# Designing a minibinder against shikimate kinase

The target is bacterial shikimate kinase: MKPLFLVGYMGCGKSTLGRKLARRLGVDFIDTDALVEEREGASVADVFRYEGEERFREAERRVLDEVIAGASFAVVSTGGGLPTWRDNMPCMNAVGHTVYLRRSPEQIARRLSPYGRRKRPRLQGLDDEQLVAFMRGDMAAREPFYAQASLVVDCDPMSDDELVEHIVQTFSDRG

The starting binder: PEWIKKVKKKLETLMRLALRGFNLDNYSAEEILEAYRTNPAFRKSINGVFADTYEFYKEEKAAQ

Here is the predicted structure of the unmutated complex.
């Protein structure tokens, strides 16, 4: 059984949905942000802030290579920018299934807490209207990468439980 | 106490990250101090380490 990579913008529910999905499938859940934090000994926000984006993306790639080399079946939540870096999307597609959890910028903005916003360096200093505008542009720029996923799921009309069952059903029908 | 150990660890972690961000993590103390004296961007980063650590300290203390 191949690994299942969840991709999508920040706040799309990758970690929450990923944990539910892993539990439903009886497999391990892996969060690439959590692994980066383990390897660096620091939060992703601090790594990004003090070491810079390029070093952070390199740390993400090392973690991704670790996950791929492990070859175990798992549900893997990937950081929102991971799919945009180098050949990460082709690499994930070569070894597993990728699922793009697509949500509208408005829904993402409603899902982000003030704490969640502060954790993300690229969102600092924005009011609510600037946040949605920034996210809309940023999401549009990332769409070509996320759209390379083997399954694209429009999440807005579905509950988390409906999303889990939809994804499970899709991969059960394949075998 | 454990929460004070956490604050010290936070400071050490942020210092390590700041030094890496400026490619100074393998430099001597004298070279690092000279960078602090002569490089405004590095100085701002180091000052941020202490400011962020102090905010973390306040949060941890308030949680006691």
């Amino acid at each position: 059984m191949k690994p299942l990579f969840l991709v999508g913008y920040m706040g799309c529910g990758k970690s929450t949905l990923g944990r539910k999905l892993a539990r439903r499938l009886g497999v391990d859940f892996i969060d690439t942000d959590a692994l980066v934090e383990e390897r660096e000994g620091a939060s992703v926000a601090d790594v990004f802030r003090y070491e810079g984006e390029e070093r952070f993306r390199e740390a993400e790639r090392r973690v991704l290579d670790e996950v791929i080399a492990g070859a175990s079946f798992a549900v893997v939540s990937t950081g929102g920018g991971l799919p945009t870096w180098r050949d990460n999307m082709p690499c994930m597609n070569a070894v597993g299934h990728t699922v793009y959890l697509r949500r509208s910028p408005e829904q993402i903005a409603r899902r982000l807490s003030p704490y969640g916003r502060r954790k993300r360096p690229r969102l600092q200093g924005l009011d609510d209207e600037q946040l949605v505008a920034f996210m809309r542009g940023d999401m549009a720029a990332r769409e070509p990468f996320y759209a390379q996923a083997s399954l694209v799921v429009d999440c807005d009309p579905m509950s988390d439980d409906e999303l889990v069952e939809h994804i499970v059903q899709t991969f059960s029908d394949r075998g | 106490p454990e929460w004070i150990k956490k604050v010290k660890k936070k400071l050490e972690t942020l210092m390590r990250l700041a030094l890496r961000g400026f490619n100074l993590d393998n430099y001597s103390a004298e070279e690092i101090l000279e960078a602090y004296r002569t490089n405004p961007a590095f100085r701002k980063s180091i000052n941020g380490v202490f400011a962020d650590t102090y905010e973390f300290y306040k949060e941890e203390k308030a949680a006691q």

All structures and outcomes here are computed predictions rather than laboratory measurements.

## Step 1: A18W and G48M

Binder Ala18, on helix 1, only grazes the target's Tyr50, while Gly48, on helix 3, hydrogen-bonds to that tyrosine through its backbone. Enlarging both is predicted to leave binding about the same, so the starting design remains the baseline, the best design so far.

Both new side chains rest against Tyr50, and Met48 also reaches target Arg49. Extra contact alone is apparently not enough.

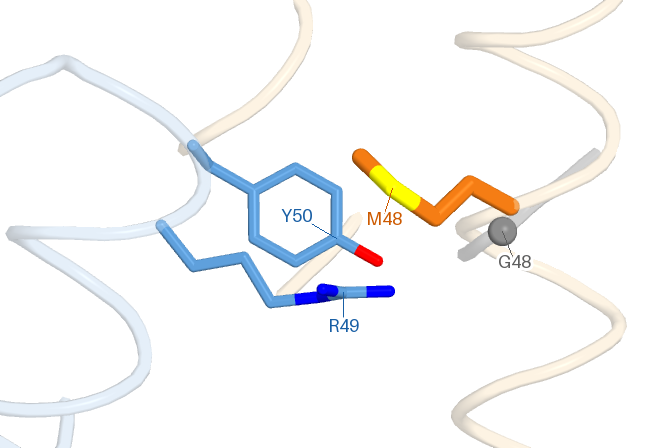
G48M beside target Arg49 and Tyr50, with the old side chain gray, the new one orange and target residues blue. Throughout, dashed lines are the polar contacts of just the one model drawn; the discussion ignores those that don't recur across predictions.

## Step 2: L17F and N23D

On helix 1, binder Leu17 nestles among target Ala42, Asp46, Val47 and Glu51. The binder's loop residue Asn23 hydrogen-bonds to target Arg55. The predicted effect of replacing both is strongly negative, and the baseline stays.

No reliable bound arrangement emerges. Phenylalanine may be too bulky for the leucine's niche, but its effect cannot be separated from the aspartate's.

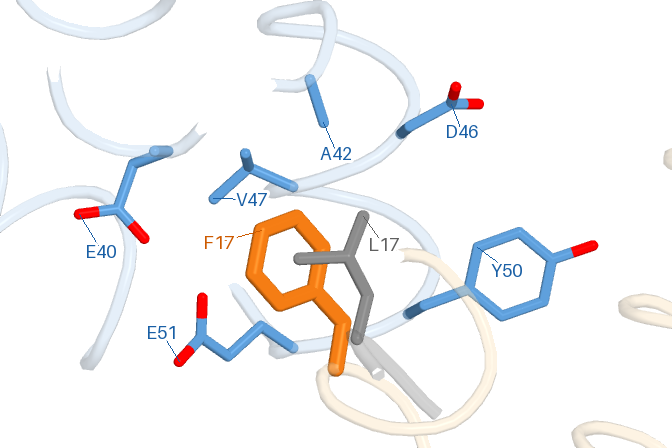
L17F among target Glu40, Ala42, Asp46, Val47, Tyr50 and Glu51.

## Step 3: L14R

Binder Leu14, on helix 1, lies against target Asp46 and Tyr50. With arginine here, the design is predicted to bind better and becomes the baseline.

Arg14 keeps that packing and adds a salt bridge to Asp46, the likely source of the gain: its long stem can stand in for leucine while its positive tip meets the acid. Nearby, binder Asp52 now leans on Tyr50, while binder Gly48 and Val49 lose their backbone hydrogen bonds to it.

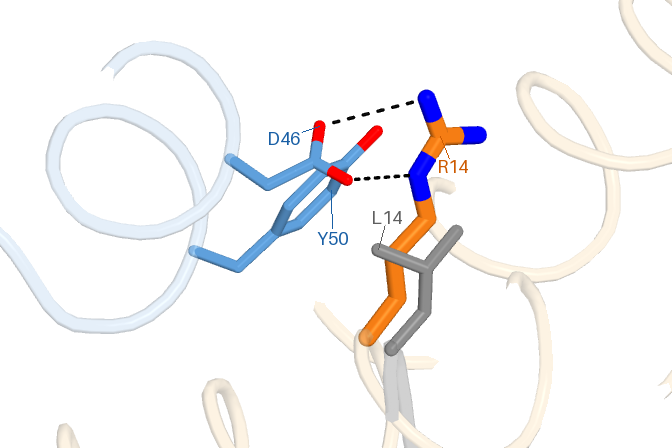
L14R with target Asp46 and Tyr50.

## Step 4: R20N

Binder Arg20, on helix 1, forms salt bridges with target Glu40 and Glu51, plus a backbone hydrogen bond to target Arg55. Asparagine is predicted to weaken binding greatly and is not kept.

The variant's placement is uncertain. A short, neutral amide probably cannot replace a long, positive side chain between these glutamates.

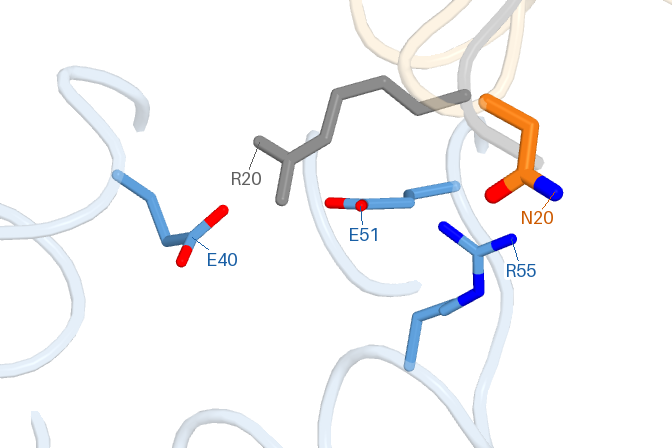
R20N laid onto the baseline's pose, near target Glu40, Glu51 and Arg55.

## Step 5: L17F and N23Y

Binder Leu17, now touching target Asp46, Val47, Tyr50 and Glu51, becomes phenylalanine, while tyrosine replaces Asn23, the partner of target Arg55. This pair is predicted to bind far worse and is dropped.

Its contacts cannot be read with confidence. Phe17 is the suspect shared with step 2, though both variants also remove Asn23.

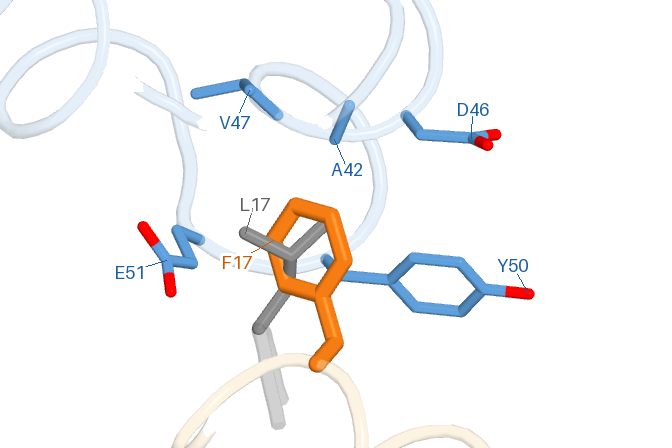
L17F surrounded by target Ala42, Asp46, Val47, Tyr50 and Glu51.

## Step 6: R14W

Tryptophan replaces binder Arg14, which pairs with target Asp46 and rests on Tyr50. The substitution is predicted to be harmful, so arginine stays.

There is no dependable pose to inspect. An indole ring could in principle lie against a tyrosine, but it cannot form a salt bridge, which may account for the loss.

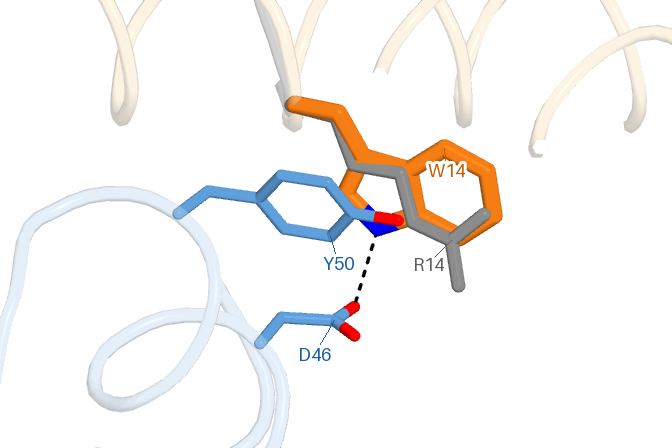
R14W next to target Asp46 and Tyr50.

## Step 7: L17A

Binder Leu17, seated against target Asp46, Val47, Tyr50 and Glu51, is trimmed to alanine. The predicted effect is large and negative, and leucine is retained.

Although the binder's position is now unclear, this substitution isolates Leu17. A lone methyl group probably leaves empty the space that leucine fills at the center of the interface.

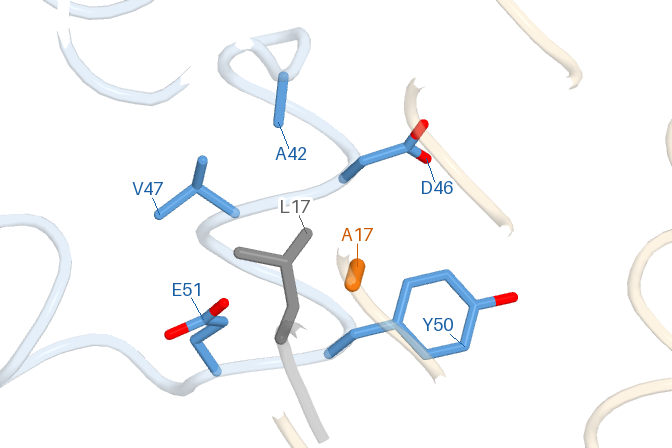
L17A facing target Ala42, Asp46, Val47, Tyr50 and Glu51.

## Step 8: R14V and A51K

Valine replaces binder Arg14 beside target Asp46 and Tyr50, and lysine replaces Ala51, a helix 3 residue with no lasting target contact. Together they are predicted to weaken binding, and neither is carried forward.

Val14 still touches both target residues but loses the salt bridge, and Lys51 finds no steady partner. Binder Gly48 and Val49 regain their backbone hydrogen bonds to Tyr50, while binder Asp52 stops packing against it and sits near the similarly charged Asp46. Poorer charge pairing is the likely cause.

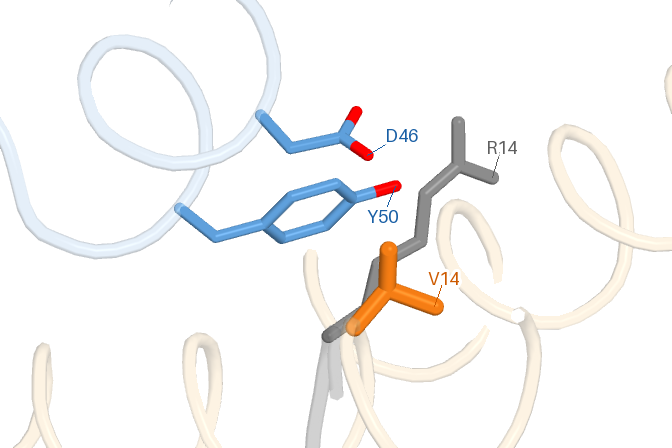
R14V alongside target Asp46 and Tyr50.

## Step 9: R20Y and N23D

Binder Arg20 bridges target Glu40 and Glu51, and both it and binder Asn23 hydrogen-bond to target Arg55. With tyrosine and aspartate in their places, the design is predicted to bind much worse. The baseline stands.

The modelled complex is too uncertain to interpret. Removing a positive charge and adding a negative one plausibly suits the nearby glutamates poorly.

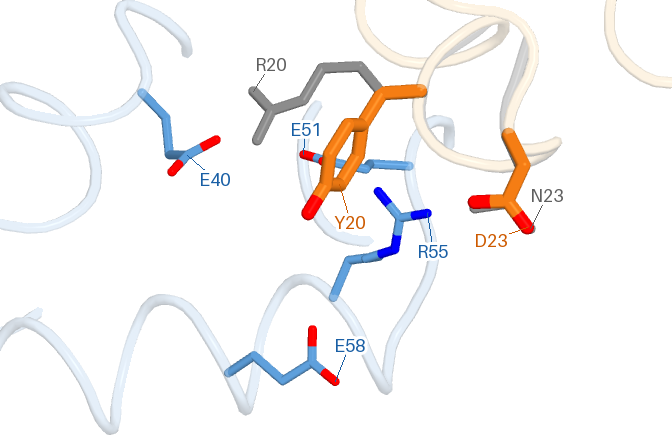
R20Y and N23D overlaid on the baseline's pose, with target Glu40, Glu51, Arg55 and Glu58.

## Step 10: R14I and D52L

Binder Arg14 pairs with target Asp46. On helix 3, binder Asp52 forms a salt bridge with target Arg49 and a hydrogen bond with Tyr50. Making both hydrophobic is predicted to be very harmful, and the pair is discarded.

No trustworthy pose results. Neither new side chain can make those polar interactions, though how the loss divides between them is unknown.

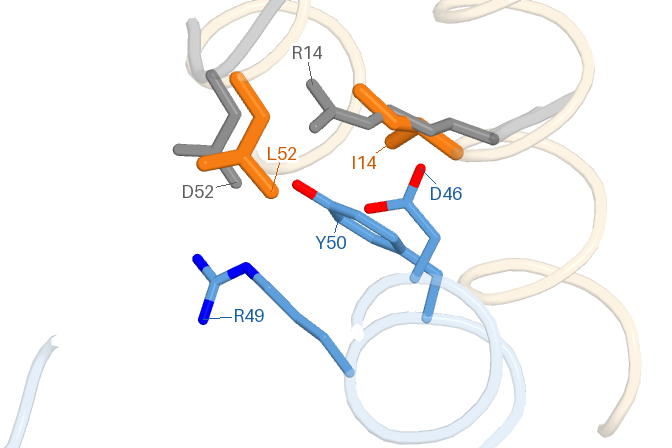
R14I and D52L placed on the baseline's pose, near target Asp46, Arg49 and Tyr50.

## Step 11: R14K and A18Y

Lysine replaces binder Arg14 against target Asp46 and Tyr50, and tyrosine replaces binder Ala18 at the fringe of Tyr50. The combination is predicted to weaken binding sharply and is set aside.

With no settled pose, contacts offer no explanation. Lysine preserves the charge, so arginine's reach and shape may matter, or Tyr18 may crowd the site, although the larger tryptophan was tolerated there in step 1.

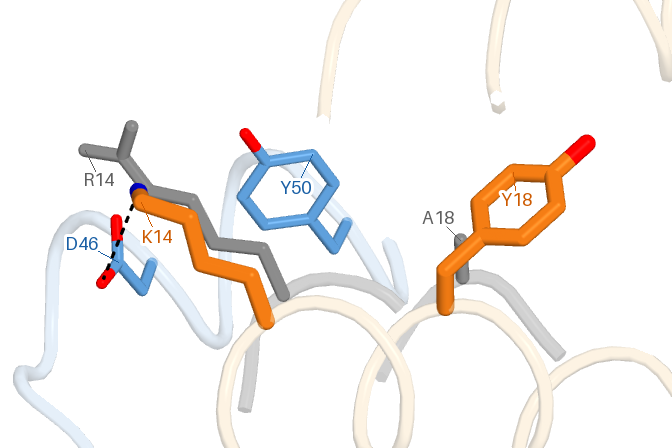
R14K and A18Y by target Asp46 and Tyr50.

## Step 12: T13N

Binder Thr13, on helix 1, sits against target Ala42. Asparagine here has a strongly negative predicted effect, so threonine remains.

The variant cannot be placed reliably. Threonine's methyl group may suit the small, nonpolar alanine better than a polar amide does.

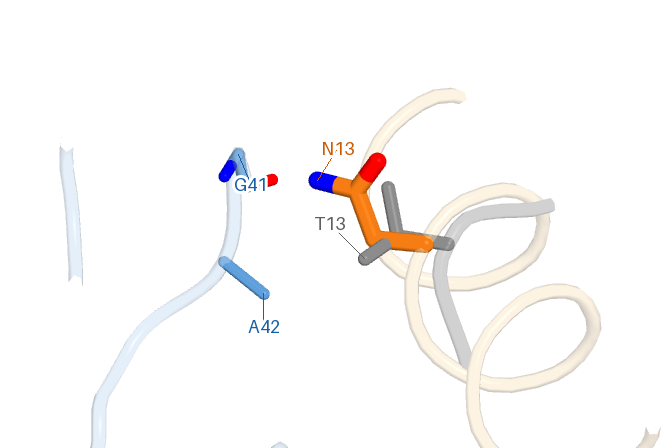
T13N superimposed on the baseline's pose, beside target Gly41 and Ala42.

## Step 13: R20K

Binder Arg20, between target Glu40 and Glu51, becomes lysine. The design is predicted to bind far worse, and arginine is kept.

The binding geometry is unresolved, but positive charge alone seems insufficient. Arginine's broad guanidinium group can donate hydrogen bonds to neighboring carboxylates in a way that lysine's compact tip may not match.

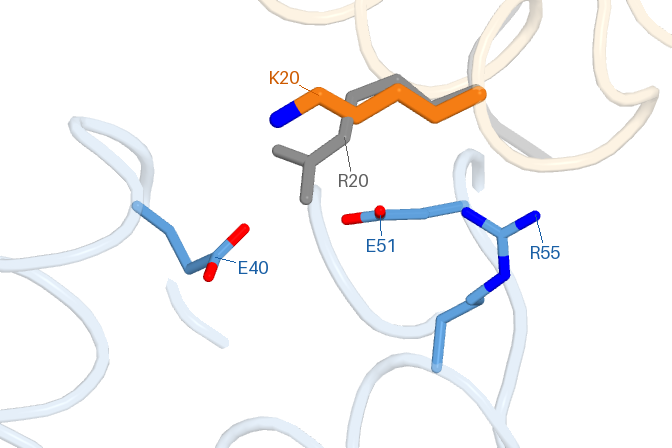
R20K laid onto the baseline's pose, with target Glu40, Glu51 and Arg55.

## Step 14: K8A and G48D

Binder Lys8, on helix 1, has no persistent target contact, and binder Gly48 now only brushes target Tyr50. These substitutions are predicted to strengthen binding, and both enter the baseline.

Asp48 lies against target Arg49 and forms a salt bridge with it, while Ala8 stays out of contact. Methionine also reached Arg49 in step 1 without a gain, so charge pairing is the likelier explanation, though K8A may contribute.

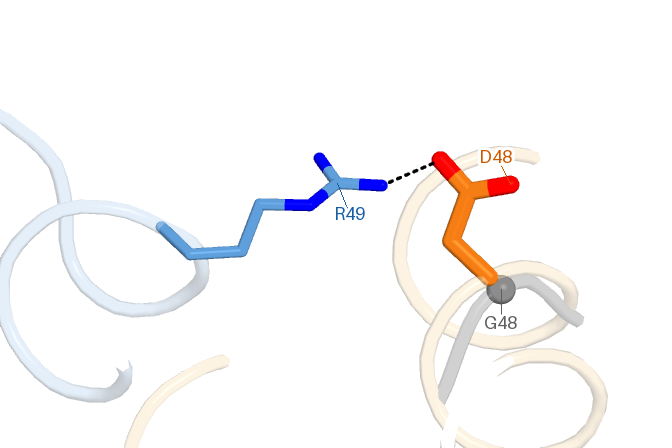
G48D with target Arg49.

## Step 15: R20N and R43K

Asparagine replaces binder Arg20, the partner of target Glu40, Glu51 and Arg55. Lysine replaces binder Arg43, on helix 3, which has no steady target contact. The pair is predicted to be very harmful, leaving the baseline unchanged.

The binder shifts on the target. Asn20 touches and hydrogen-bonds to Glu51, but the position's salt bridges are gone, and Lys43 remains unengaged. Given step 4, R20N is probably enough to explain the loss.

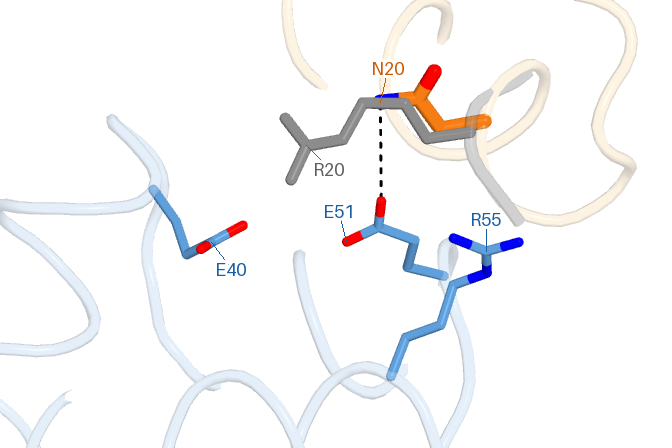
R20N near target Glu40, Glu51 and Arg55.

## Step 16: Y27K and S45L

Binder Tyr27 sits in a loop without lasting target contact, and Ser45, on helix 3, just skims target Tyr50. The predicted effect of the pair is positive, and both substitutions are kept.

Leu45 now presses against Tyr50, while Lys27 has no steady partner on the target. Leucine probably covers the aromatic ring better than small, polar serine, although neither substitution is tested alone.

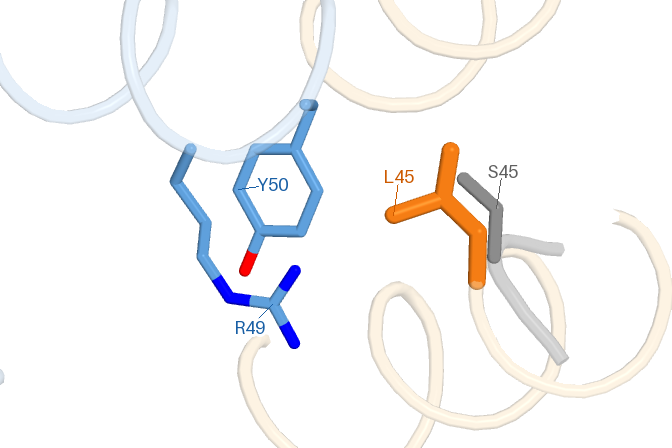
S45L beside target Arg49 and Tyr50.

## The design with K8A, L14R, Y27K, S45L and G48D

The best design overall: PEWIKKVAKKLETRMRLALRGFNLDNKSAEEILEAYRTNPAFRKLINDVFADTYEFYKEEKAAQ

It is predicted to bind far better than the starting design, and its interface is modelled with confidence.

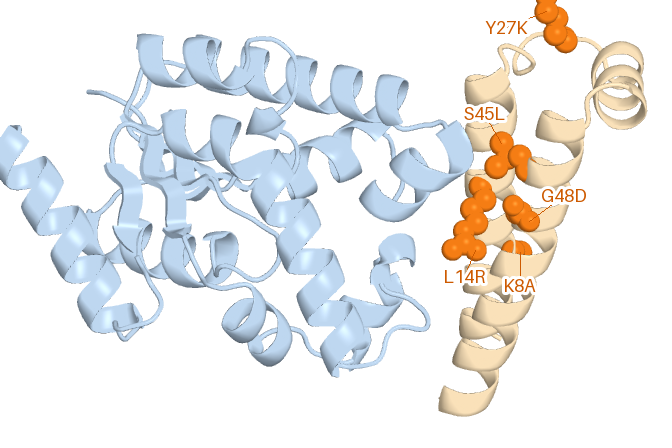
The whole complex, with the target pale blue, the binder pale orange and side chains that differ from the start as orange spheres.

## What this target wants from a binder

On binder helix 1, the predictions favor arginines facing the target's acids: Arg14 at Asp46, which binder Lys10 also engages, and Arg20 between Glu40 and Glu51. Alongside them, they favor a small threonine at position 13 against target Ala42 and a medium-sized, hydrophobic leucine at 17. Binder Asn23 hydrogen-bonds to target Arg55, though its importance is never isolated.

On helix 3, the favored design offers an acid, Asp48, to target Arg49, and surrounds target Tyr50 with nonpolar Leu45 and Val49 and hydrogen-bonding Asp52. This evidence is less direct because it comes from paired substitutions.

The predictions argue against neutral residues at binder position 14, asparagine at 13, shrinking Leu17, and replacing Arg20 even with lysine. Phenylalanine at 17 and leucine at 52 also look risky, and added bulk does not by itself improve predicted binding.